Q: How can a binder grip a helical surface where greasy leucine and valine side chains sit among glutamates and glutamines? It has to cover the former without stranding the latter away from water or a polar partner. The target is a GST C-terminal domain-containing protein from Polyphaga, and the design is an 89-residue minibinder.

Target sequence: MVVNIYKYLNPVATLLKVKLDNTKSDKAPNSTIINTVFTLLNKSNSALGPSNDLERVEIQQWIEYVLVYASHVDNVQNSKIVLKELNDVLALKTYLVSHRLTIADVLLFYVLVQLMDSLSTLEKEKYLHVCRWFDNLQQDESLRQKNKVVDFSSNFLATLVPARH

Starting binder: GRSVRELIEELQSLQRELLDAPDDDPEPSDEFFEDVFERLEDLIDELGDSEEMKRLERIVKRYKARAKRLRKRYREERRERRRRRRRRR

The predicted pose of the binder on its target:
């Protein structure tokens, strides 16, 4: 299955205030796409980049996760695997890699917008940590951009996560 | 033993190899994956007890688990491609 990853890289480039190269191949090698992400971070001098080699390795693995698994969340079985893995990872963490927002969080946020918007109330309760993480990120208007605000104001989420805004 | 830096560089090399797997075949071979797994297991066996080494161990183990899932996915895609060829004949 061919995935147009540039759908998700365009909002990243907008957030970082840099131009994305005019490569429009649906079949760009995964390593080229990963290099593109790091090039964008370097051009922007962004704090979303890694601060050390361990963060760089982990961020690269999350970008790979997007390319291989998370970009296919329109498939129901794949979406359940992705949500479960992210929920487990985020159980005790505010962000995926660091104590701060990184490009891993940003990229996955854009990949997951449509999926998170489609979740039922029961699914939101099941994937509570992903929902908390997503809701936290979407409060930033510069990050959210043109995406709609997904509603997490169910009584369960409102009671468990006091106003953090 | 190797330094944390050298172990990170080996992991980065493995990640690039997995991402750039054979250009002429969209599904890397089982032998390719067995080499990747052996190298990841060697990395895990070499890791020590420092906080930095423990963090790298968690990163390597998660990557190994993902690589196992990726091989399973490529096996499924290979099987689907064979079925399509049979239907077209």
């Amino acid at each position: 299955m061919v995935v147009n990853i540039y759908k998700y890289l365009n909002p990243v480039a907008t957030l970082l205030k840099v131009k994305l190269d005019n490569t429009k191949s649906d079949k760009a090698p995964n390593s080229t796409i990963i290099n593109t992400v790091f090039t964008l971070l370097n051009k922007s001098n962004s704090a979303l980049g890694p601060s050390n080699d361990l963060e760089r390795v982990e961020i690269q693995q999350w970008i790979e996760y997007v390319l291989v698994y998370a970009s296919h969340v329109d498939n129901v079985q794949n979406s359940k695997i992705v949500l479960k893995e992210l929920n487990d990872v985020l159980a005790l963490k505010t962000y995926l890699v660091s104590h701060r927002l990184t490009i891993a969080d940003v990229l996955l946020f854009y990949v997951l917008v449509q999926l998170m918007d489609s979740l039922s109330t029961l699914e939101k309760e099941k994937y509570l940590h992903v929902c908390r993480w997503f809701d936290n990120l979407q409060q930033d208007e510069s990050l959210r951009q043109k995406n709609k605000v997904v509603d997490f104001s169910s009584n369960f989420l409102a009671t468990l996560v006091p106003a953090r805004h | 033993g190797r330094s944390v830096r050298e172990l990170i560089e080996e992991l980065q090399s493995l990640q690039r190899e997995l991402l750039d797997a054979p250009d002429d075949d969209p599904e890397p071979s089982d032998e390719f994956f067995e080499d990747v797994f052996e190298r990841l297991e060697d990395l895990i066996d070499e890791l020590g007890d420092s906080e930095e080494m423990k963090r790298l161990e968690r990163i390597v183990k998660r990557y190994k688990a993902r690589a196992k899932r990726l091989r399973k996915r490529y096996r499924e895609e290979r099987r689907e491609r064979r079925r399509r060829r049979r239907r077209r004949r």

A: Every structure and binding outcome here is a prediction, with no measured affinity behind it. Each step mutates the best design so far and is compared with it.

Q: Does R16K, in the binder's first helix, improve binding, or is it a liability?

A: It's a predicted liability. Neither arginine nor lysine holds a steady contact with the target, so the contacts don't explain the loss.

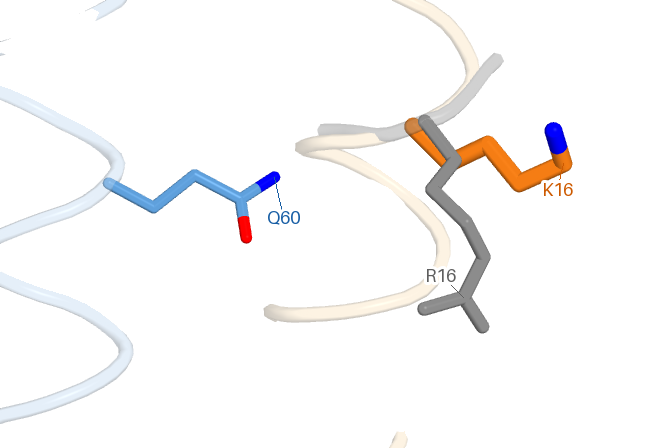
R16K with target Q60, showing the old side chain in gray, the new one in orange and the target in blue. In every panel, a dashed line is a polar contact in that particular model; a bond that most other predictions lack is treated as absent in the text.

Q: Is binding impaired by Y63T, in the third helix?

A: Yes, predicted binding is badly impaired. Tyrosine lies against target Q61 and E64 and hydrogen-bonds to E64. Threonine bonds only to Q61 and is probably too short to reach E64.

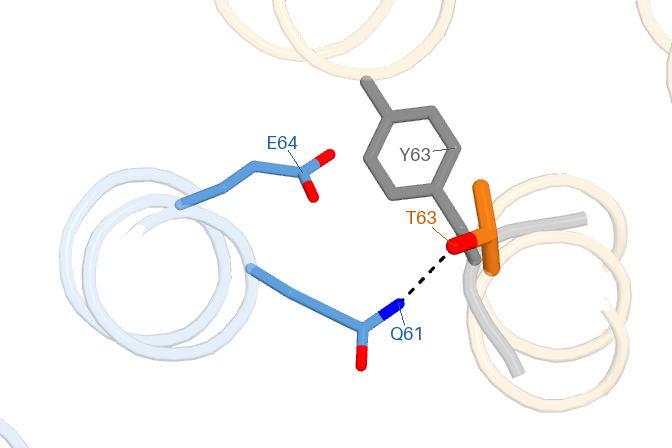
Y63T with target Q61 and E64.

Q: Does the R55L variant, also in helix 3, gain or lose affinity?

A: Neither; predicted affinity is conserved, and R55 stays. Leucine still meets target L54 but gives up a salt bridge to E58 and a hydrogen bond to the V97 backbone, which suggests those polar links add little.

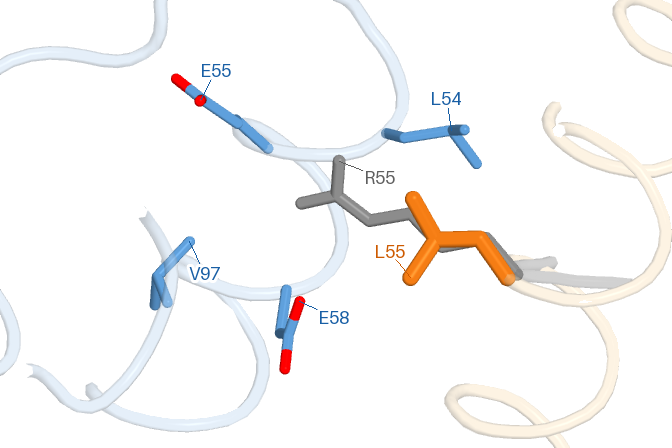
R55L with target L54, E58 and V97.

Q: Does L70I, farther along that helix, tend to improve or spoil binding?

A: It tends to spoil predicted binding. The backbone hydrogen bond to target Y69 disappears, as does binder R69's contact with that ring. Isoleucine branches closer to the backbone and may fit less well.

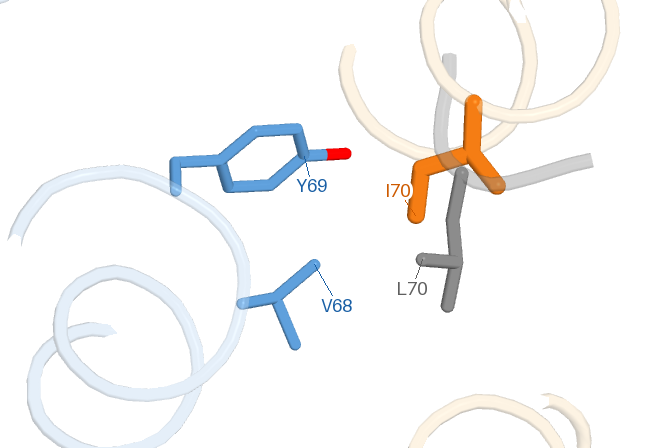
L70I with target V68 and Y69.

Q: Is R16N predicted to strengthen or weaken binding?

A: It is predicted to strengthen it, and is carried forward. Where arginine has no steady partner, asparagine hydrogen-bonds to target Q60, and binder Q12 now does too. Binder I8 and I59 gain contact with target V57 and L54 respectively, though L70 loses its backbone bond. A short, neutral amide seems to suit Q60 better than a long, charged arginine or lysine.

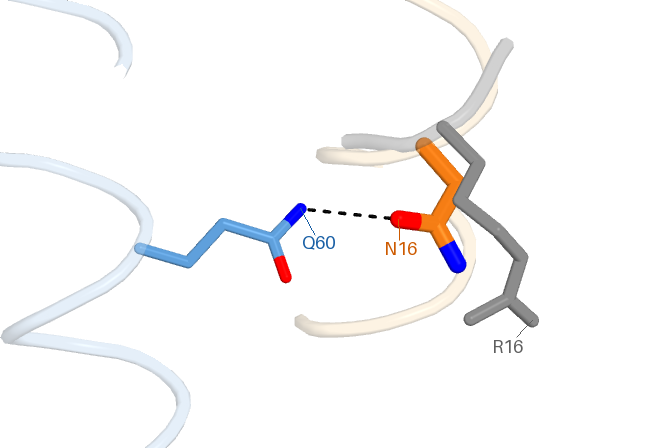
R16N with target Q60.

Q: Does R55K make this a better binder?

A: No, it's predicted to be no different, so R55 stays. Like leucine, lysine keeps contact with target L54 and drops the links to E58 and V97.

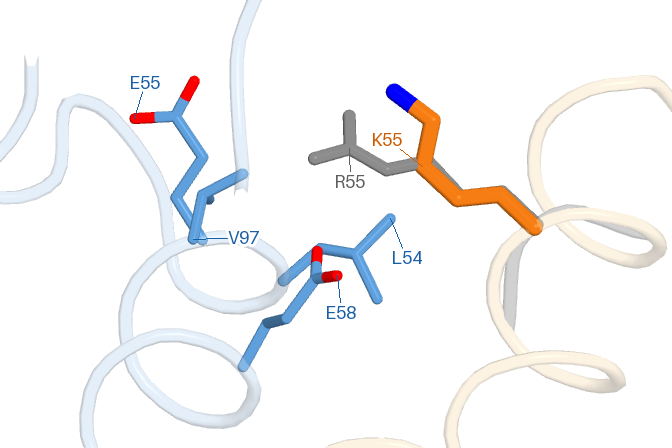
R55K with target L54, E58 and V97.

Q: Does L56Q+L70W, both in helix 3, improve binding, or is it a liability?

A: It's a severe predicted liability. Binder L56 rests against target L54, and L70 grazes target V68 and Y69, but the variant cannot be placed reliably, so its contacts are unknown. Lost hydrophobic packing, tryptophan's bulk or both could be responsible.

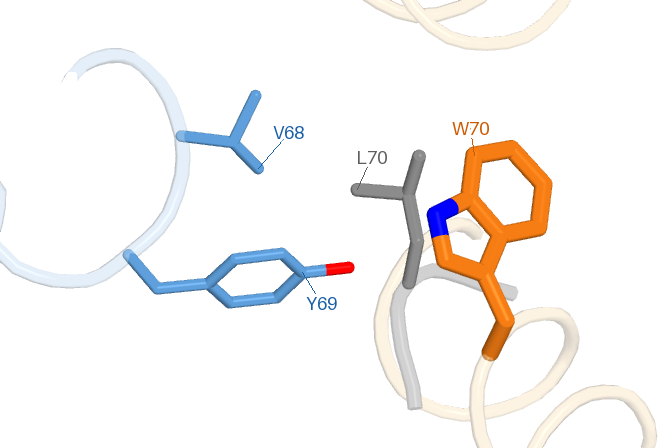
L70W with target V68 and Y69, the variant overlaid on the earlier design's pose.

Q: Is binding impaired by P22L, in helix 1?

A: Not at all; predicted binding is enhanced, and L22 is kept. Proline has no lasting contact, while leucine brushes target N30 and V68. Binder D20 loses its hydrogen bond to target S31. Such light contacts hardly explain the gain; replacing proline, which lacks a backbone NH, may help the helix.

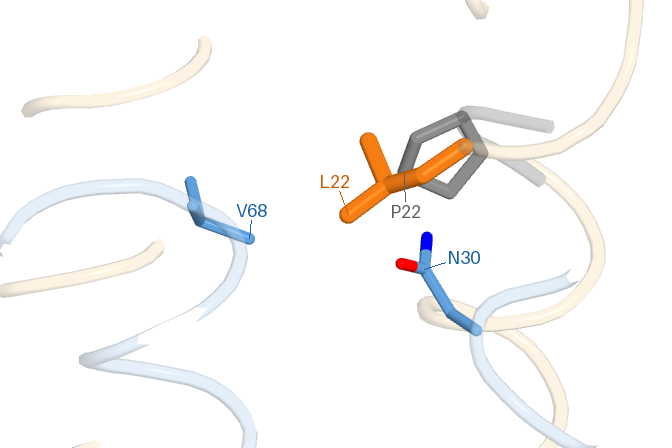
P22L with target N30 and V68.

Q: Explain whether Y63Q gains or loses affinity against the best design so far.

A: Neither; modelled affinity is conserved, and Y63 stays. Glutamine keeps the hydrogen bond to target E64 and bonds to Q61 in place of the ring's packing, while binder Q15 shifts from target Q61 to V57 and Q60. Set beside threonine, this suggests that reaching E64 matters more than having a ring.

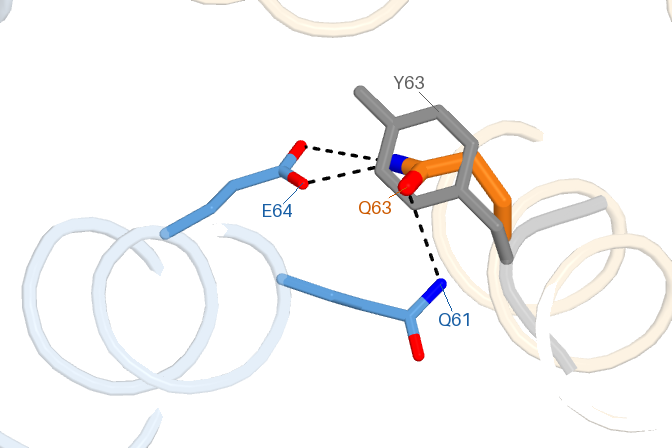
Y63Q with target Q61 and E64.

Q: Does R66L+R89Q tend to improve or spoil binding?

A: It seems to do neither in the prediction, so it isn't kept. In helix 3, leucine gives up arginine's salt bridge to target E85, its contact with W62 and its backbone bond to Y69, and lies against E64, Y65, V68 and Y69. The trade may be even. Position 89, at the binder's tail, has no steady contact either way.

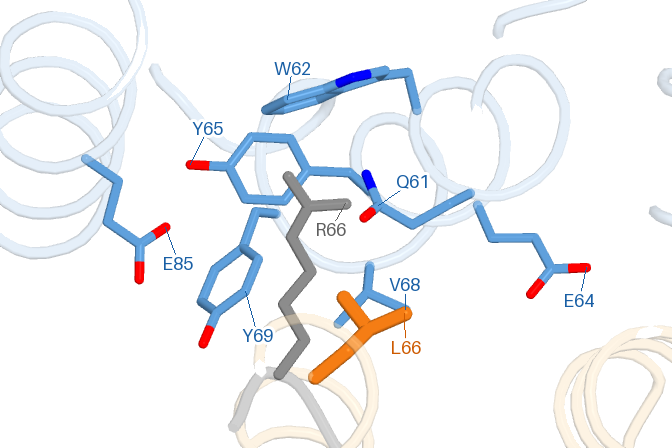
R66L with target W62, E64, Y65, V68, Y69 and E85.

Q: Is L11F+R66L predicted to strengthen or weaken binding?

A: It is predicted to strengthen it, and both mutations are carried forward. In helix 1, F11 covers target V57 as leucine does, while L66 trades the E85 salt bridge for packing across target E64, Y65 and V68. Binder L22 also gains contact with target L67. The larger ring may cover V57 better, but neither mutation appears alone, so the credit belongs to the pair.

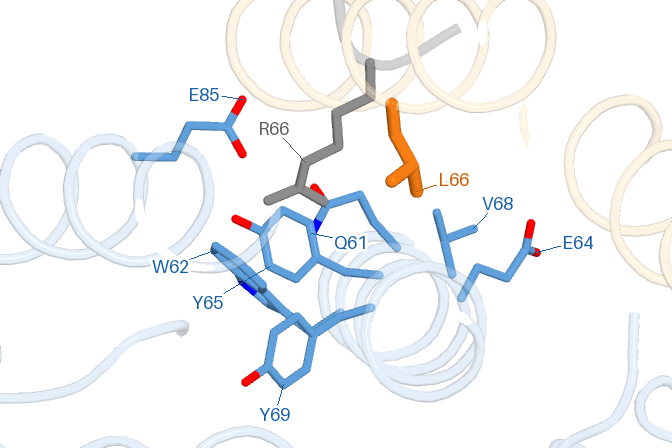
R66L with target E64, Y65, V68 and E85.

Q: Does D20N, in helix 1, make this a better binder?

A: No, predicted binding is about the same, and D20 stays. Both side chains only skim target S31, so the charge appears unimportant.

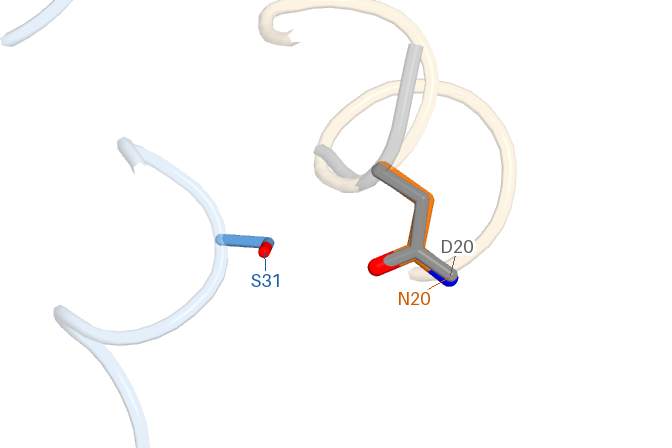
D20N with target S31.

Q: Does L70F improve binding, or is it a liability?

A: It's a liability in the prediction. Phenylalanine keeps leucine's contact with target V68 and adds M1, but binder L22 loses target L67. The ring may disturb the packing nearby.

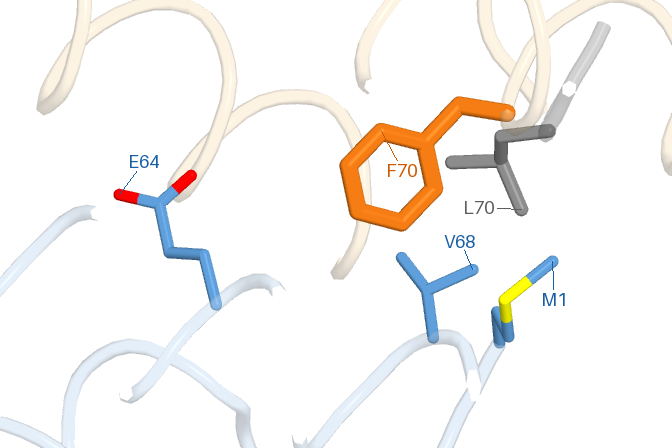
L70F with target M1, E64 and V68.

Q: Is binding impaired by F11D+R62K?

A: Yes, computed binding is greatly impaired. Aspartate loses phenylalanine's hold on target V57. In helix 3, R62 forms a salt bridge with target E58 and leans on Q61 and W62, whereas lysine merely grazes V89. Binder D23 also loses its bond to the backbone of target S31. A carboxylate is a poor partner for valine, and lysine lacks arginine's flat guanidinium group, so either mutation could be costly.

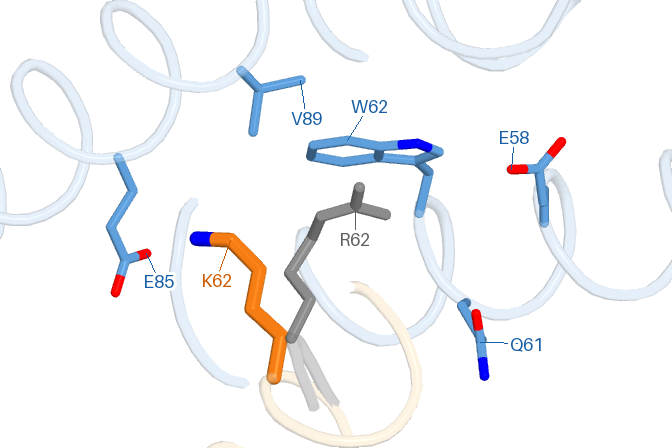
R62K with target E58, Q61, W62 and V89.

Q: Does the L66K variant gain or lose affinity?

A: It loses predicted affinity. Lysine keeps target Y65 and picks up Y69 but lets go of E64 and V68, and binder Y63 no longer presses against E64. This patch seems to suit leucine's branched, nonpolar end better than a flexible chain tipped with an amine.

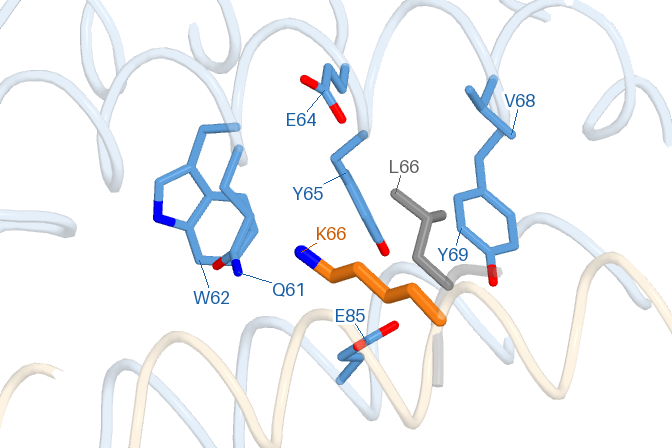
L66K with target E64, Y65, V68 and Y69.

Q: Does R73V, in helix 3, tend to improve or spoil binding?

A: It is expected to spoil it. Arginine hydrogen-bonds to target S71, H72 and the V68 backbone, and lies along H72. Valine retains only the H72 packing, so the missing hydrogen bonds are the likely cost.

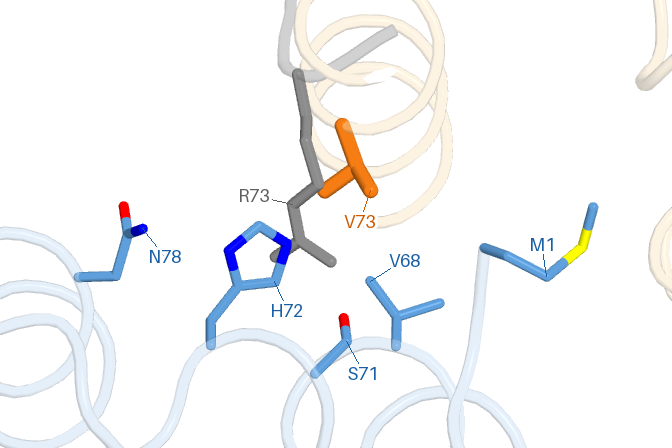
R73V with target V68, S71 and H72.

Q: Is I59H, in the same helix, predicted to strengthen or weaken binding?

A: It is predicted to weaken it. Isoleucine sits among target L54, E58 and Q61. Histidine keeps E58 and hydrogen-bonds to Q61 but leaves L54, and binder R62 loses its salt bridge to E58. The new bond apparently doesn't repay those losses.

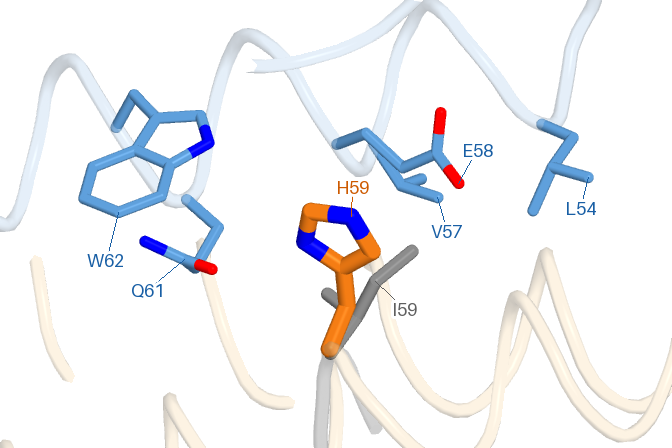
I59H with target L54, E58 and Q61.

Q: Does L70Y make this a better binder?

A: No, it's predicted to be a worse one. Tyrosine keeps target V68 and adds a hydrogen bond to E64, but binder L22 and R69 lose contact with target L67 and I81 respectively. As with phenylalanine, a ring here seems to unsettle other contacts.

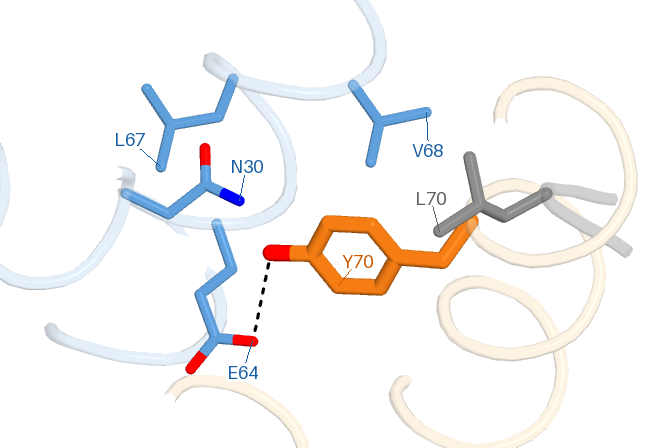
L70Y with target E64, L67 and V68.

Q: Which design is best overall?

A: The one carrying L11F+R16N+P22L+R66L. It is predicted to bind far better than the start, and its interface is modelled with confidence.

Its sequence is: GRSVRELIEEFQSLQNELLDALDDDPEPSDEFFEDVFERLEDLIDELGDSEEMKRLERIVKRYKALAKRLRKRYREERRERRRRRRRRR

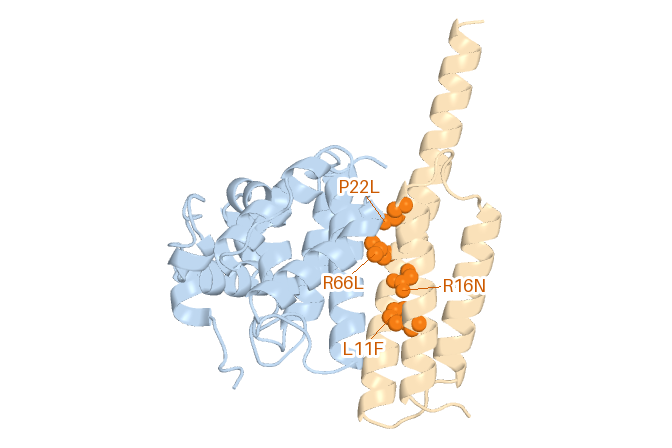
The final complex, with the target pale blue, the binder pale orange and the side chains that differ from the start as orange spheres.

Q: What does this target want from a binder?

A: The predictions favor nonpolar cover for target L54 and V57, supplied by binder I8, F11, L56 and I59, and for the stretch from target Y65 to V68, supplied by leucines at binder 22, 66 and 70.

Around those patches they favor polar side chains of suitable reach: asparagine at binder 16 for target Q60, tyrosine or glutamine at 63 for target E64, and arginine at 73 for target S71 and H72. Binder R62 looks worth keeping for target E58, though its contribution is never isolated. Binder 20 tolerates asparagine, and 55 tolerates leucine or lysine.

They disfavor threonine at 63, histidine at 59, lysine at 16 or 66, valine at 73, and isoleucine or aromatic rings at 70. Polar replacements at 11 and 56 look risky too, although that evidence comes only from paired mutations.